Side-chain changes in a minibinder against Plasmodium LSm8

The target is the U6 snRNA-associated Sm-like protein LSm8 from Plasmodium. Its binding site spans several beta strands and the loops and helical segments beside them.

Target sequence: MTSINIESYLENEILVITNDSRIFTGKLKGFDQTTNIILGNCYERIYKESLEKISLGLYIIRGDTVTLIGEIDEDVDKNILHHKIKPETLKPIVH

Starting binder, 65 residues: MEKFYLRYVYLKIKDKGLFRFDIYFDENNLIYFVDIIDKNGKIIKRIVLKDGDGKYNPNIIIDLN

Modelled complex:
């Protein structure tokens, strides 16, 4: 059992990261007990010099590739920087 | 040391609130790891992705318990 409450994300806009480093967003339309996911109006995010989005429409993500799921807020997301940021340009990592 | 490129997103985790996810990409645009950052700027979890094996991180849905 890989996850807890994916059902709570139904009809919400979610972001999914897969173990081959691909990133998808879309509305959660369906899932099963192995975390196979159906996304409506799915986009794949490609982070080159800036964020590029490729429309995939209705898309199925295999559950065995899913690494990370969370609900995305489009208003918050469009107000952040999506360009390449070098770690040395942020605060030093001090932990 | 290899250079890494940072991107971030904000994601809402059910019943936990909003978190910043710092995504570290290598020179080939593969994700090396993701740090989950709380409202105080503290890294509360690091998720490491491993290329070509998948054995360590096959199915991680965020559990911030």

Every structure and every effect on binding described here comes from computation, not experiment. Each candidate is built from the best design so far, called the reference, and compared with it. Residues belong to the binder unless marked as the target's.

1. After V9A/L49V/I60Q, how well is this binder expected to bind? In the reference, Val9 rests on target Leu15 and Leu49 on target Thr67, while Ile60 grazes target Val66, Thr67 and Leu68. Prediction: probably much less well than before. The candidate cannot be placed reliably on the target, so its contacts are unknown. Shortening two packing side chains may leave gaps.

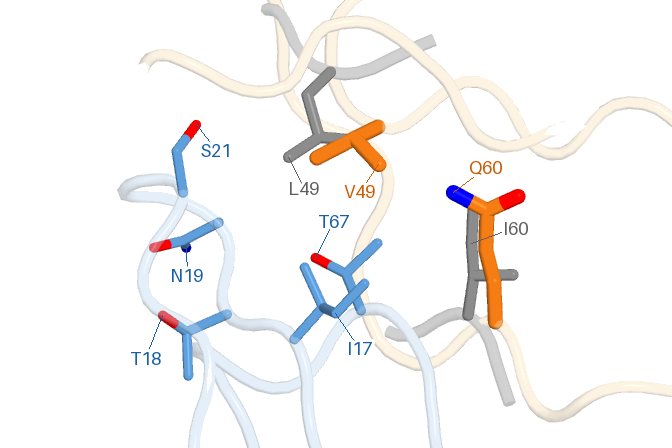
I60Q and L49V near target Ile17, Asn19 and Thr67, with old side chains gray, new ones orange and target residues blue. Here and below, any dashes link polar atoms that lie close in one sampled model; the discussion ignores those that don't recur across predictions.

2. Is the binder predicted to bind the target better with Y8I/N59P? Tyr8, in the first strand, lies against target Ile80 and Ile85 and hydrogen-bonds to the backbone of target Leu81. Loop residue Asn59 skims target Gly63 through Val66. Prediction: no, worse. The binding arrangement is uncertain. Isoleucine lacks tyrosine's ring and hydroxyl, a plausible cost, though neither change is tested alone.

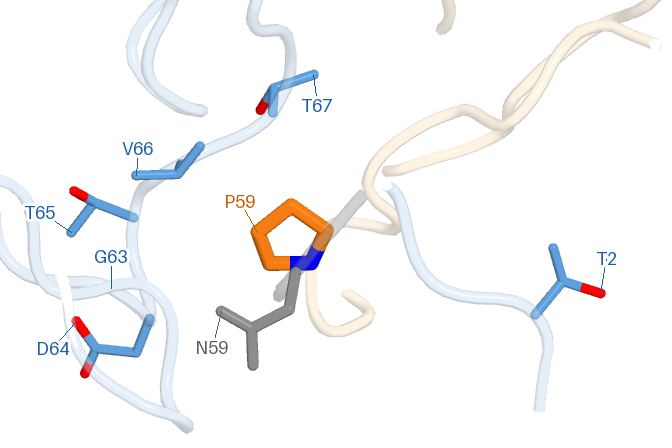
N59P beside target Gly63 through Thr67.

3. Is L6I/K12R/N59P something I'd regret ordering? Leu6 and Lys12 anchor the first strand through backbone hydrogen bonds to target Ile85 and Glu71, respectively. Both also pack against those partners, and Leu6 reaches target Leu90; Asn59 makes only glancing contact. Prediction: probably, as modelled binding gets worse. No dependable complex emerges. Branching next to the backbone at position 6 might disturb the fit.

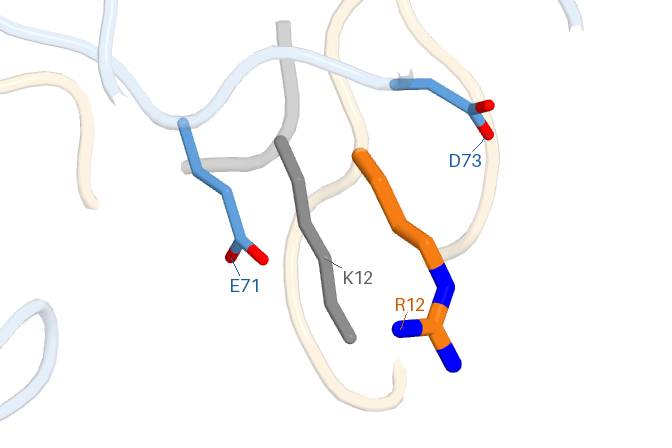
K12R with target Glu71 and Asp73.

4. Would the Y8I/F25W candidate be expected to bind less well than the reference? Tyr8 covers target Ile80 and Ile85, and Phe25, in the second strand, meets target Tyr47. Prediction: yes, much less well. Its placement is unresolved. Both candidates carrying Y8I have lost ground, which suggests, without proving, that the tyrosine suits this hydrophobic patch.

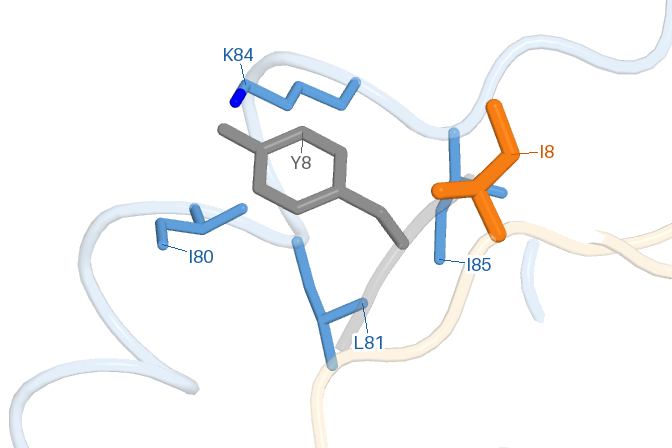
Y8I among target Ile80, Leu81, Lys84 and Ile85.

5. After F4E/L11Y/I23V, how well is this binder predicted to bind? First-strand Leu11 nestles against target Leu15, Gly70 and Ile72. Phe4 brushes target Pro87, and Ile23 lightly meets the target's Ile17 and Ile23. Prediction: probably far less well. The new contacts cannot be assigned, but tyrosine may be too large and polar for the space leucine fills.

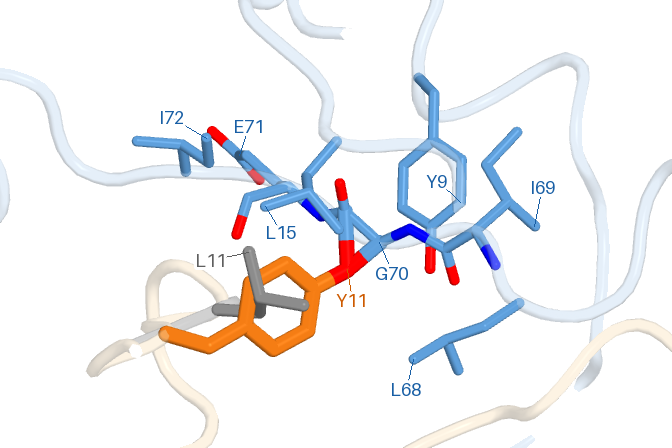
L11Y near target Leu15, Gly70 and Ile72.

6. Is the binder predicted to bind better with I31S/I62Y? Loop residue Ile31 packs against target Ser21 and Ile23, with a backbone hydrogen bond to that serine. Ile62, in the fifth strand, contacts target Leu68. Prediction: no, much worse. The model settles on no trustworthy arrangement. Serine may give up useful nonpolar surface, and tyrosine may crowd target Leu68.

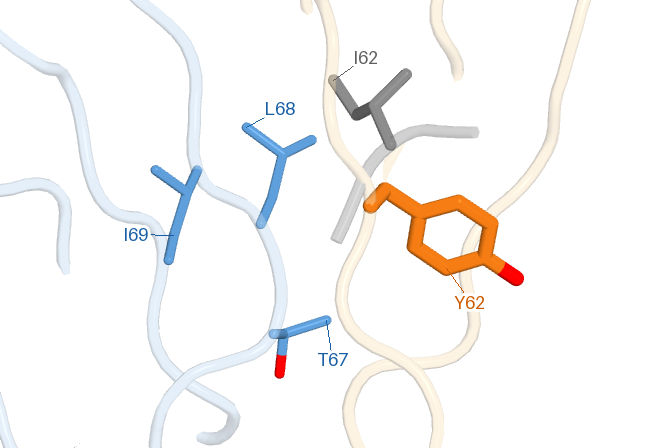
I62Y beside target Thr67, Leu68 and Ile69.

7. Would I regret ordering Y5F/R7K/I62F? Tyr5 leans on target Lys84 and Ile62 on target Leu68. Arg7 lies against target Tyr47, His83 and Lys84 and hydrogen-bonds to the backbone of target Tyr47 and Lys48. Prediction: probably, because computed binding weakens. With the geometry in doubt, contacts cannot explain which of these fairly conservative changes matters.

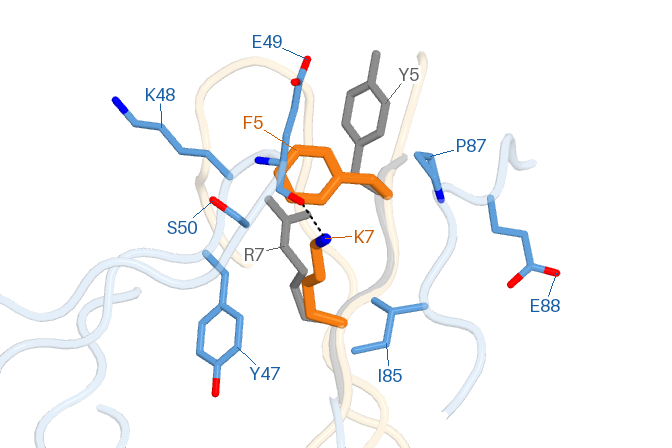
R7K and Y5F with target Tyr47, Lys48, Ile85 and Pro87.

8. Would the F25W/V34W candidate be expected to bind less well than the reference? Phe25 touches target Tyr47, and third-strand Val34 sits against target Leu68. Prediction: yes, far less well. No reliable fit is found. Excess bulk is a reasonable guess, especially where tryptophan replaces a small valine among the several side chains surrounding target Leu68.

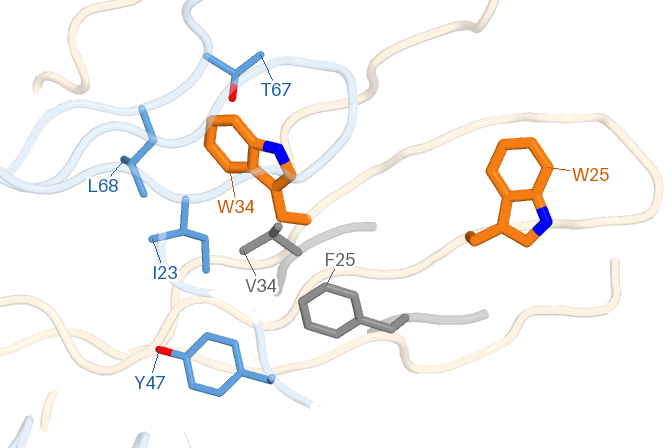
V34W and F25W near target Ile23, Tyr47 and Leu68.

9. After K14S/F25L, how well is this binder expected to bind? Loop residue Lys14 rests on target Ser8 and makes a backbone hydrogen bond to target Tyr9, both in a helix. Phe25 meets target Tyr47. Prediction: probably less well than before. The docking is uncertain, but both replacements are smaller and may cover less of the target.

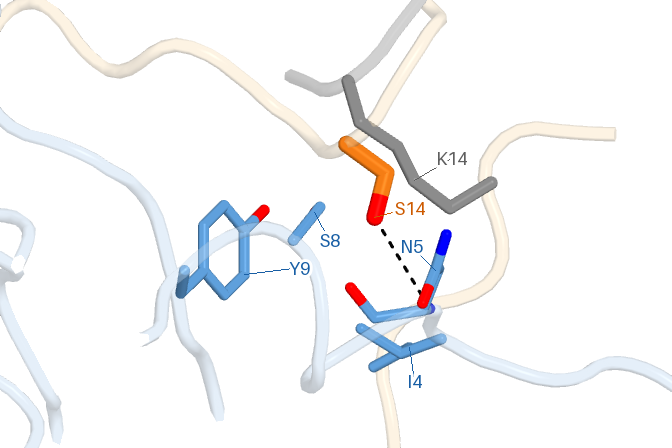
K14S beside target Asn5, Ser8 and Tyr9.

10. Is the binder predicted to bind better with V9I/F25L/N59P? Val9 contacts target Leu15, Phe25 contacts target Tyr47, and Asn59 just reaches target Gly63 through Val66. Prediction: no, much worse. There is no dependable structure to explain the loss. F25L and N59P have each appeared before, but always with other changes, so neither can be singled out.

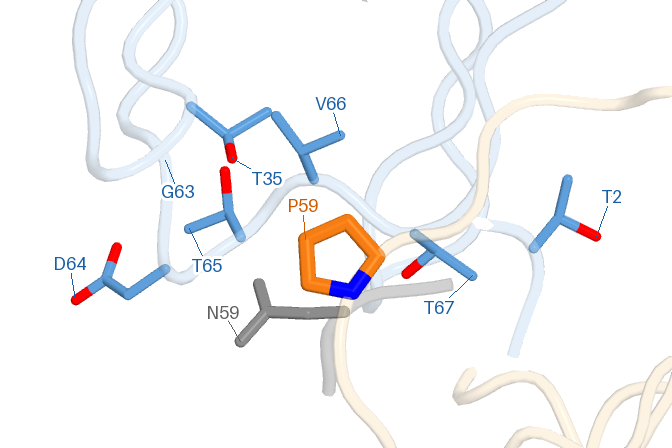
N59P near target Thr35 and Gly63 through Thr67.

11. Is L30N/L49H/P58K an order I'd regret? All three positions lie in loops: Leu49 packs against target Thr67, Leu30 grazes target Ser21, and Pro58 grazes target Asp64 and Val66. Prediction: probably, as modelled binding gets worse. His49 contacts target Asn19, Ser21 and Thr67 and hydrogen-bonds to target Ser21 and the backbone of target Thr18. Asn30 and Lys58 stay peripheral. Tyr24 gains target Leu90, while Ile47 loses target Leu68. The new hydrogen bonds may not repay the lost packing and the cost of stripping water from histidine.

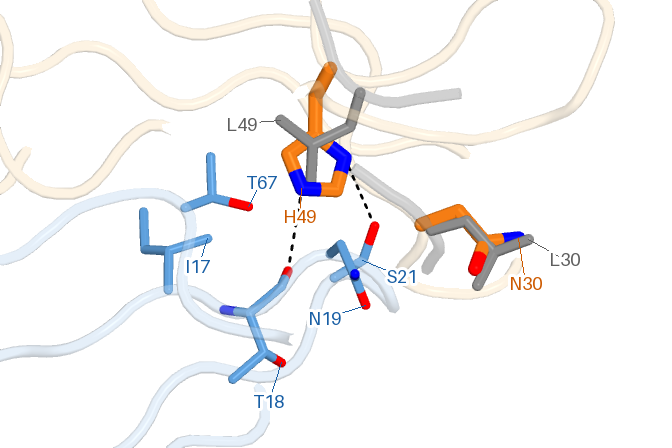
L49H and L30N with target Thr18, Asn19, Ser21 and Thr67.

12. Would the F4I/L30K/I31M candidate be expected to bind less well than the reference? Phe4 and Leu30 only brush target Pro87 and Ser21, respectively, whereas Ile31 sits against target Ser21 and Ile23. Prediction: yes, much less well. Its own position on the target is unclear. Both replacements of Ile31 accompany large losses, hinting that its branched shape matters.

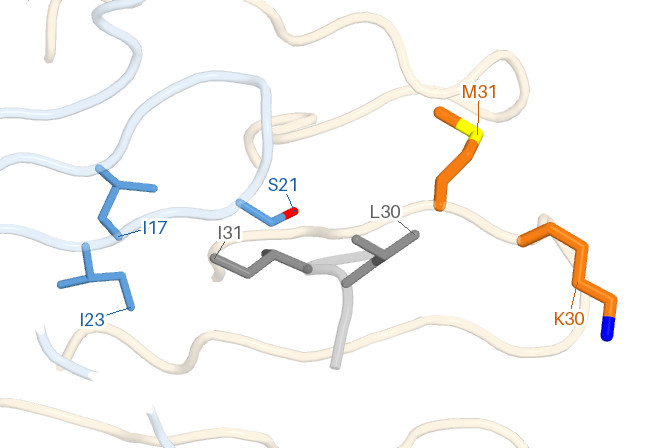
I31M and L30K, superimposed on the reference's pose, near target Ile17, Ser21 and Ile23.

13. After I43N/N59Y, how well is this binder predicted to bind? Loop residue Ile43 has no lasting contact with the target, and Asn59 skims target Gly63 through Val66. Prediction: probably less well than before. The complex is too uncertain for contacts to explain this. Tyrosine might fit poorly, or Ile43 might support the binder's own fold.

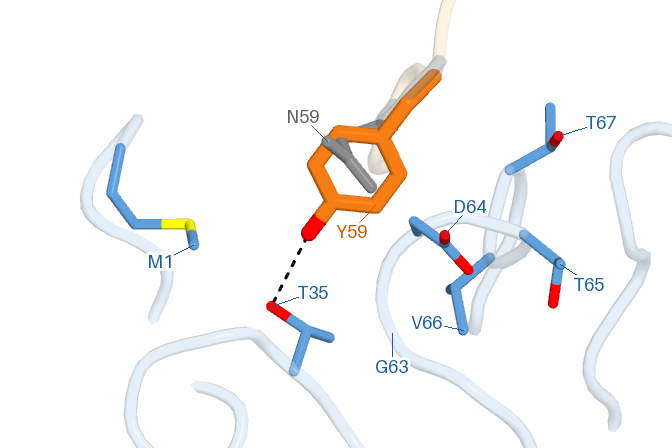
N59Y near target Thr35 and Gly63 through Thr67.

14. Is the binder expected to bind better with Y10E/F21P/L49P? First-strand Tyr10 covers target Val76 and Ile80, second-strand Phe21 meets target Leu68, and Leu49 meets target Thr67. Prediction: no, far worse. No convincing placement results. Glutamate would bring charge to a hydrophobic patch, and proline, lacking a backbone hydrogen-bond donor, could disrupt the second strand.

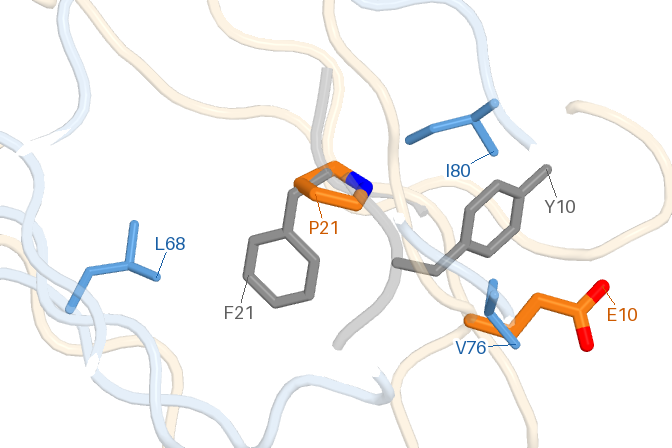
Y10E and F21P, overlaid on the reference's pose, with target Leu68, Val76 and Ile80.

15. Would I regret ordering F4M/R7L/K14Y? Phe4 brushes target Pro87. Arg7 contacts target Tyr47, His83 and Lys84 and bonds to the target backbone at Tyr47 and Lys48. Lys14 engages target Ser8 and Tyr9. Prediction: no, computed binding improves, and this candidate becomes the reference. Tyr14 keeps the earlier contacts and adds packing against target Tyr9. Leu7 retains only the packing against target Tyr47, and Met4 grazes target Lys86, Pro87 and Leu90. Phe25 shifts from target Tyr47 to target Lys84, to which Asn29 now hydrogen-bonds; Val9 loses target Leu15, and Ile31 loses target Ile23. An aromatic ring against the target helix may help, as may removing a positive charge near target Lys84, but the three changes share the credit.

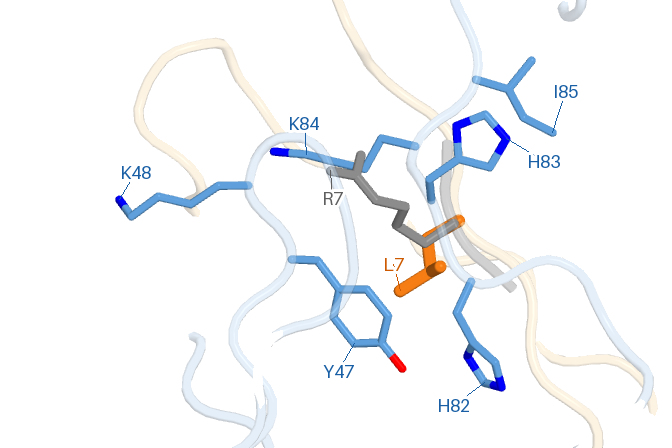
R7L among target Tyr47, His82, His83 and Lys84.

16. Would the L49F/N59P candidate be expected to bind less well than the new reference? Leu49 rests on target Thr67, and Asn59 now lightly touches target Val66 and Thr67. Prediction: no, its modelled binding is far better, and both changes are carried forward. Phe49 spans target Ile17, Asn19 and Thr67, Pro59 packs against the latter two, and Asn57 gains a hydrogen bond to target Asn19. The two rings plausibly cover this patch together. N59P also appears in three losing candidates, so any benefit from it may depend on the accompanying changes.

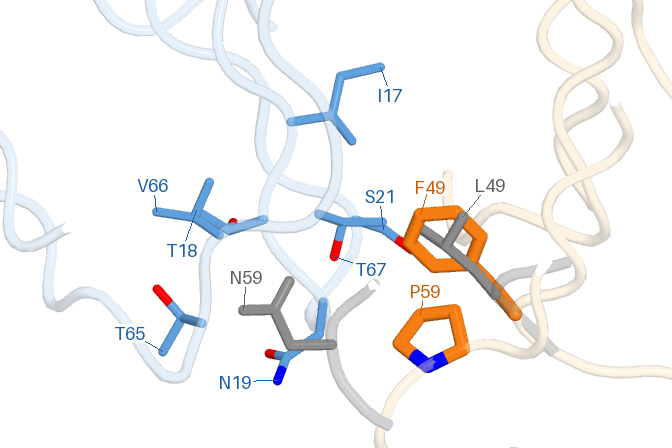
L49F and N59P with target Ile17, Asn19 and Thr67.

17. After E2P/V34I/G52E, how well is this binder expected to bind? Val34 packs against target Leu68. In the loops, Glu2 grazes target Thr89 and Gly52 has no persistent partner. Prediction: probably about as well as before, so the reference stays. Ile34 only brushes target Ile17 and Leu68, and neither Pro2 nor Glu52 holds a contact. Lys12 gains a salt bridge to target Glu71 and Tyr8 gains target Ile85, but Tyr8 and Val9 lose target Ile80 and Leu7 loses target His82. These gains and losses may cancel.

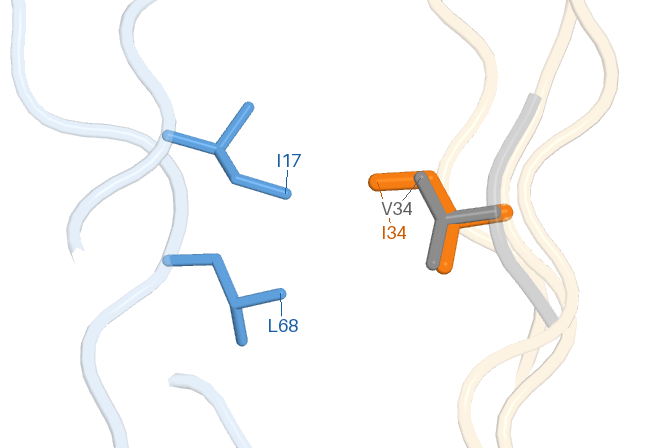
V34I beside target Ile17 and Leu68.

18. Is the binder predicted to bind better with E2K/M4L/V9I? Glu2 skims target Thr89, Met4 skims target Ile85 through Pro87, and Val9 now rests on target Ile80. Prediction: no, about the same, and the reference is kept. Lys2 remains marginal, Leu4 packs against target Leu90, and Ile9 reaches both target Leu15 and Ile80. Tyr14 gains target Asn5, while Ile23 loses target Ile17 and Val34 loses target Leu68. Packing seems to be redistributed with little net benefit.

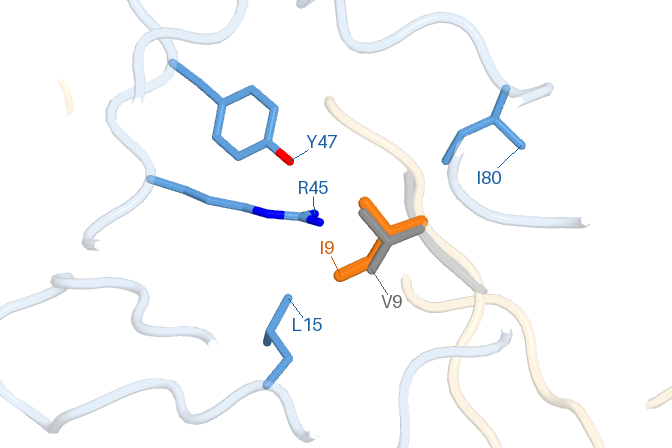
V9I near target Leu15, Arg45, Tyr47 and Ile80.

The best design overall is candidate 16, which carries F4M/R7L/K14Y/L49F/N59P and is predicted to bind far better than the start.

Final sequence: MEKMYLLYVYLKIYDKGLFRFDIYFDENNLIYFVDIIDKNGKIIKRIVFKDGDGKYNPPIIIDLN

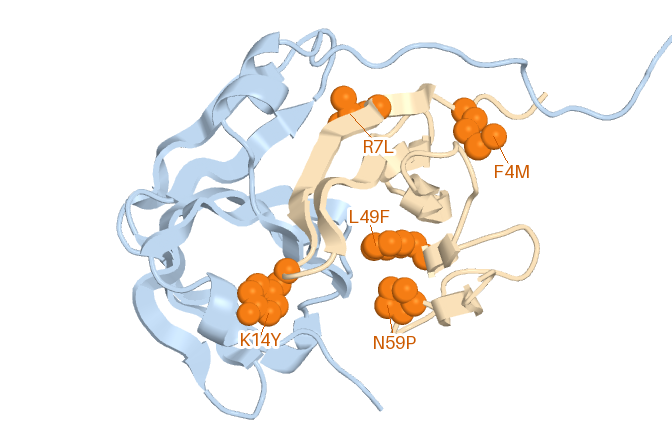
The whole final complex, with the target pale blue, the binder pale orange and side chains that differ from the start as orange spheres.

The predictions favor a binder whose first strand makes backbone hydrogen bonds near both ends, from Leu6 to target Ile85 and from Lys12 to target Glu71. Between them belong hydrophobic or aromatic side chains: Leu7 against target Tyr47 and His82, Tyr8, Val9 and Tyr10 around target Ile80, and Leu11 against target Leu15, Gly70 and Ile72. An aromatic residue at position 14 extends the interface over target Ser8 and Tyr9.

The largest predicted gain comes from phenylalanine at 49 together with proline at 59, covering target Ile17, Asn19 and Thr67. Nearby, the favored design keeps nonpolar Phe21, Val34 and Ile47 around target Leu68, and branched Ile31 on target Ser21. Polar links supplement this packing: Lys12 to target Asp73, Asn29 to target Lys84, and Asn57 to target Asn19.

The predictions disfavor candidates that remove the rings at 8 or 10, put tyrosine at 11, replace Phe25 or Ile31, put bulky aromatics at 34 or 62, or place proline in the second strand. Extra hydrogen bonds do not guarantee a gain, and the changes tried at 2 and 52 bring no evident benefit. Because every candidate combines changes, these preferences for single positions remain inferences.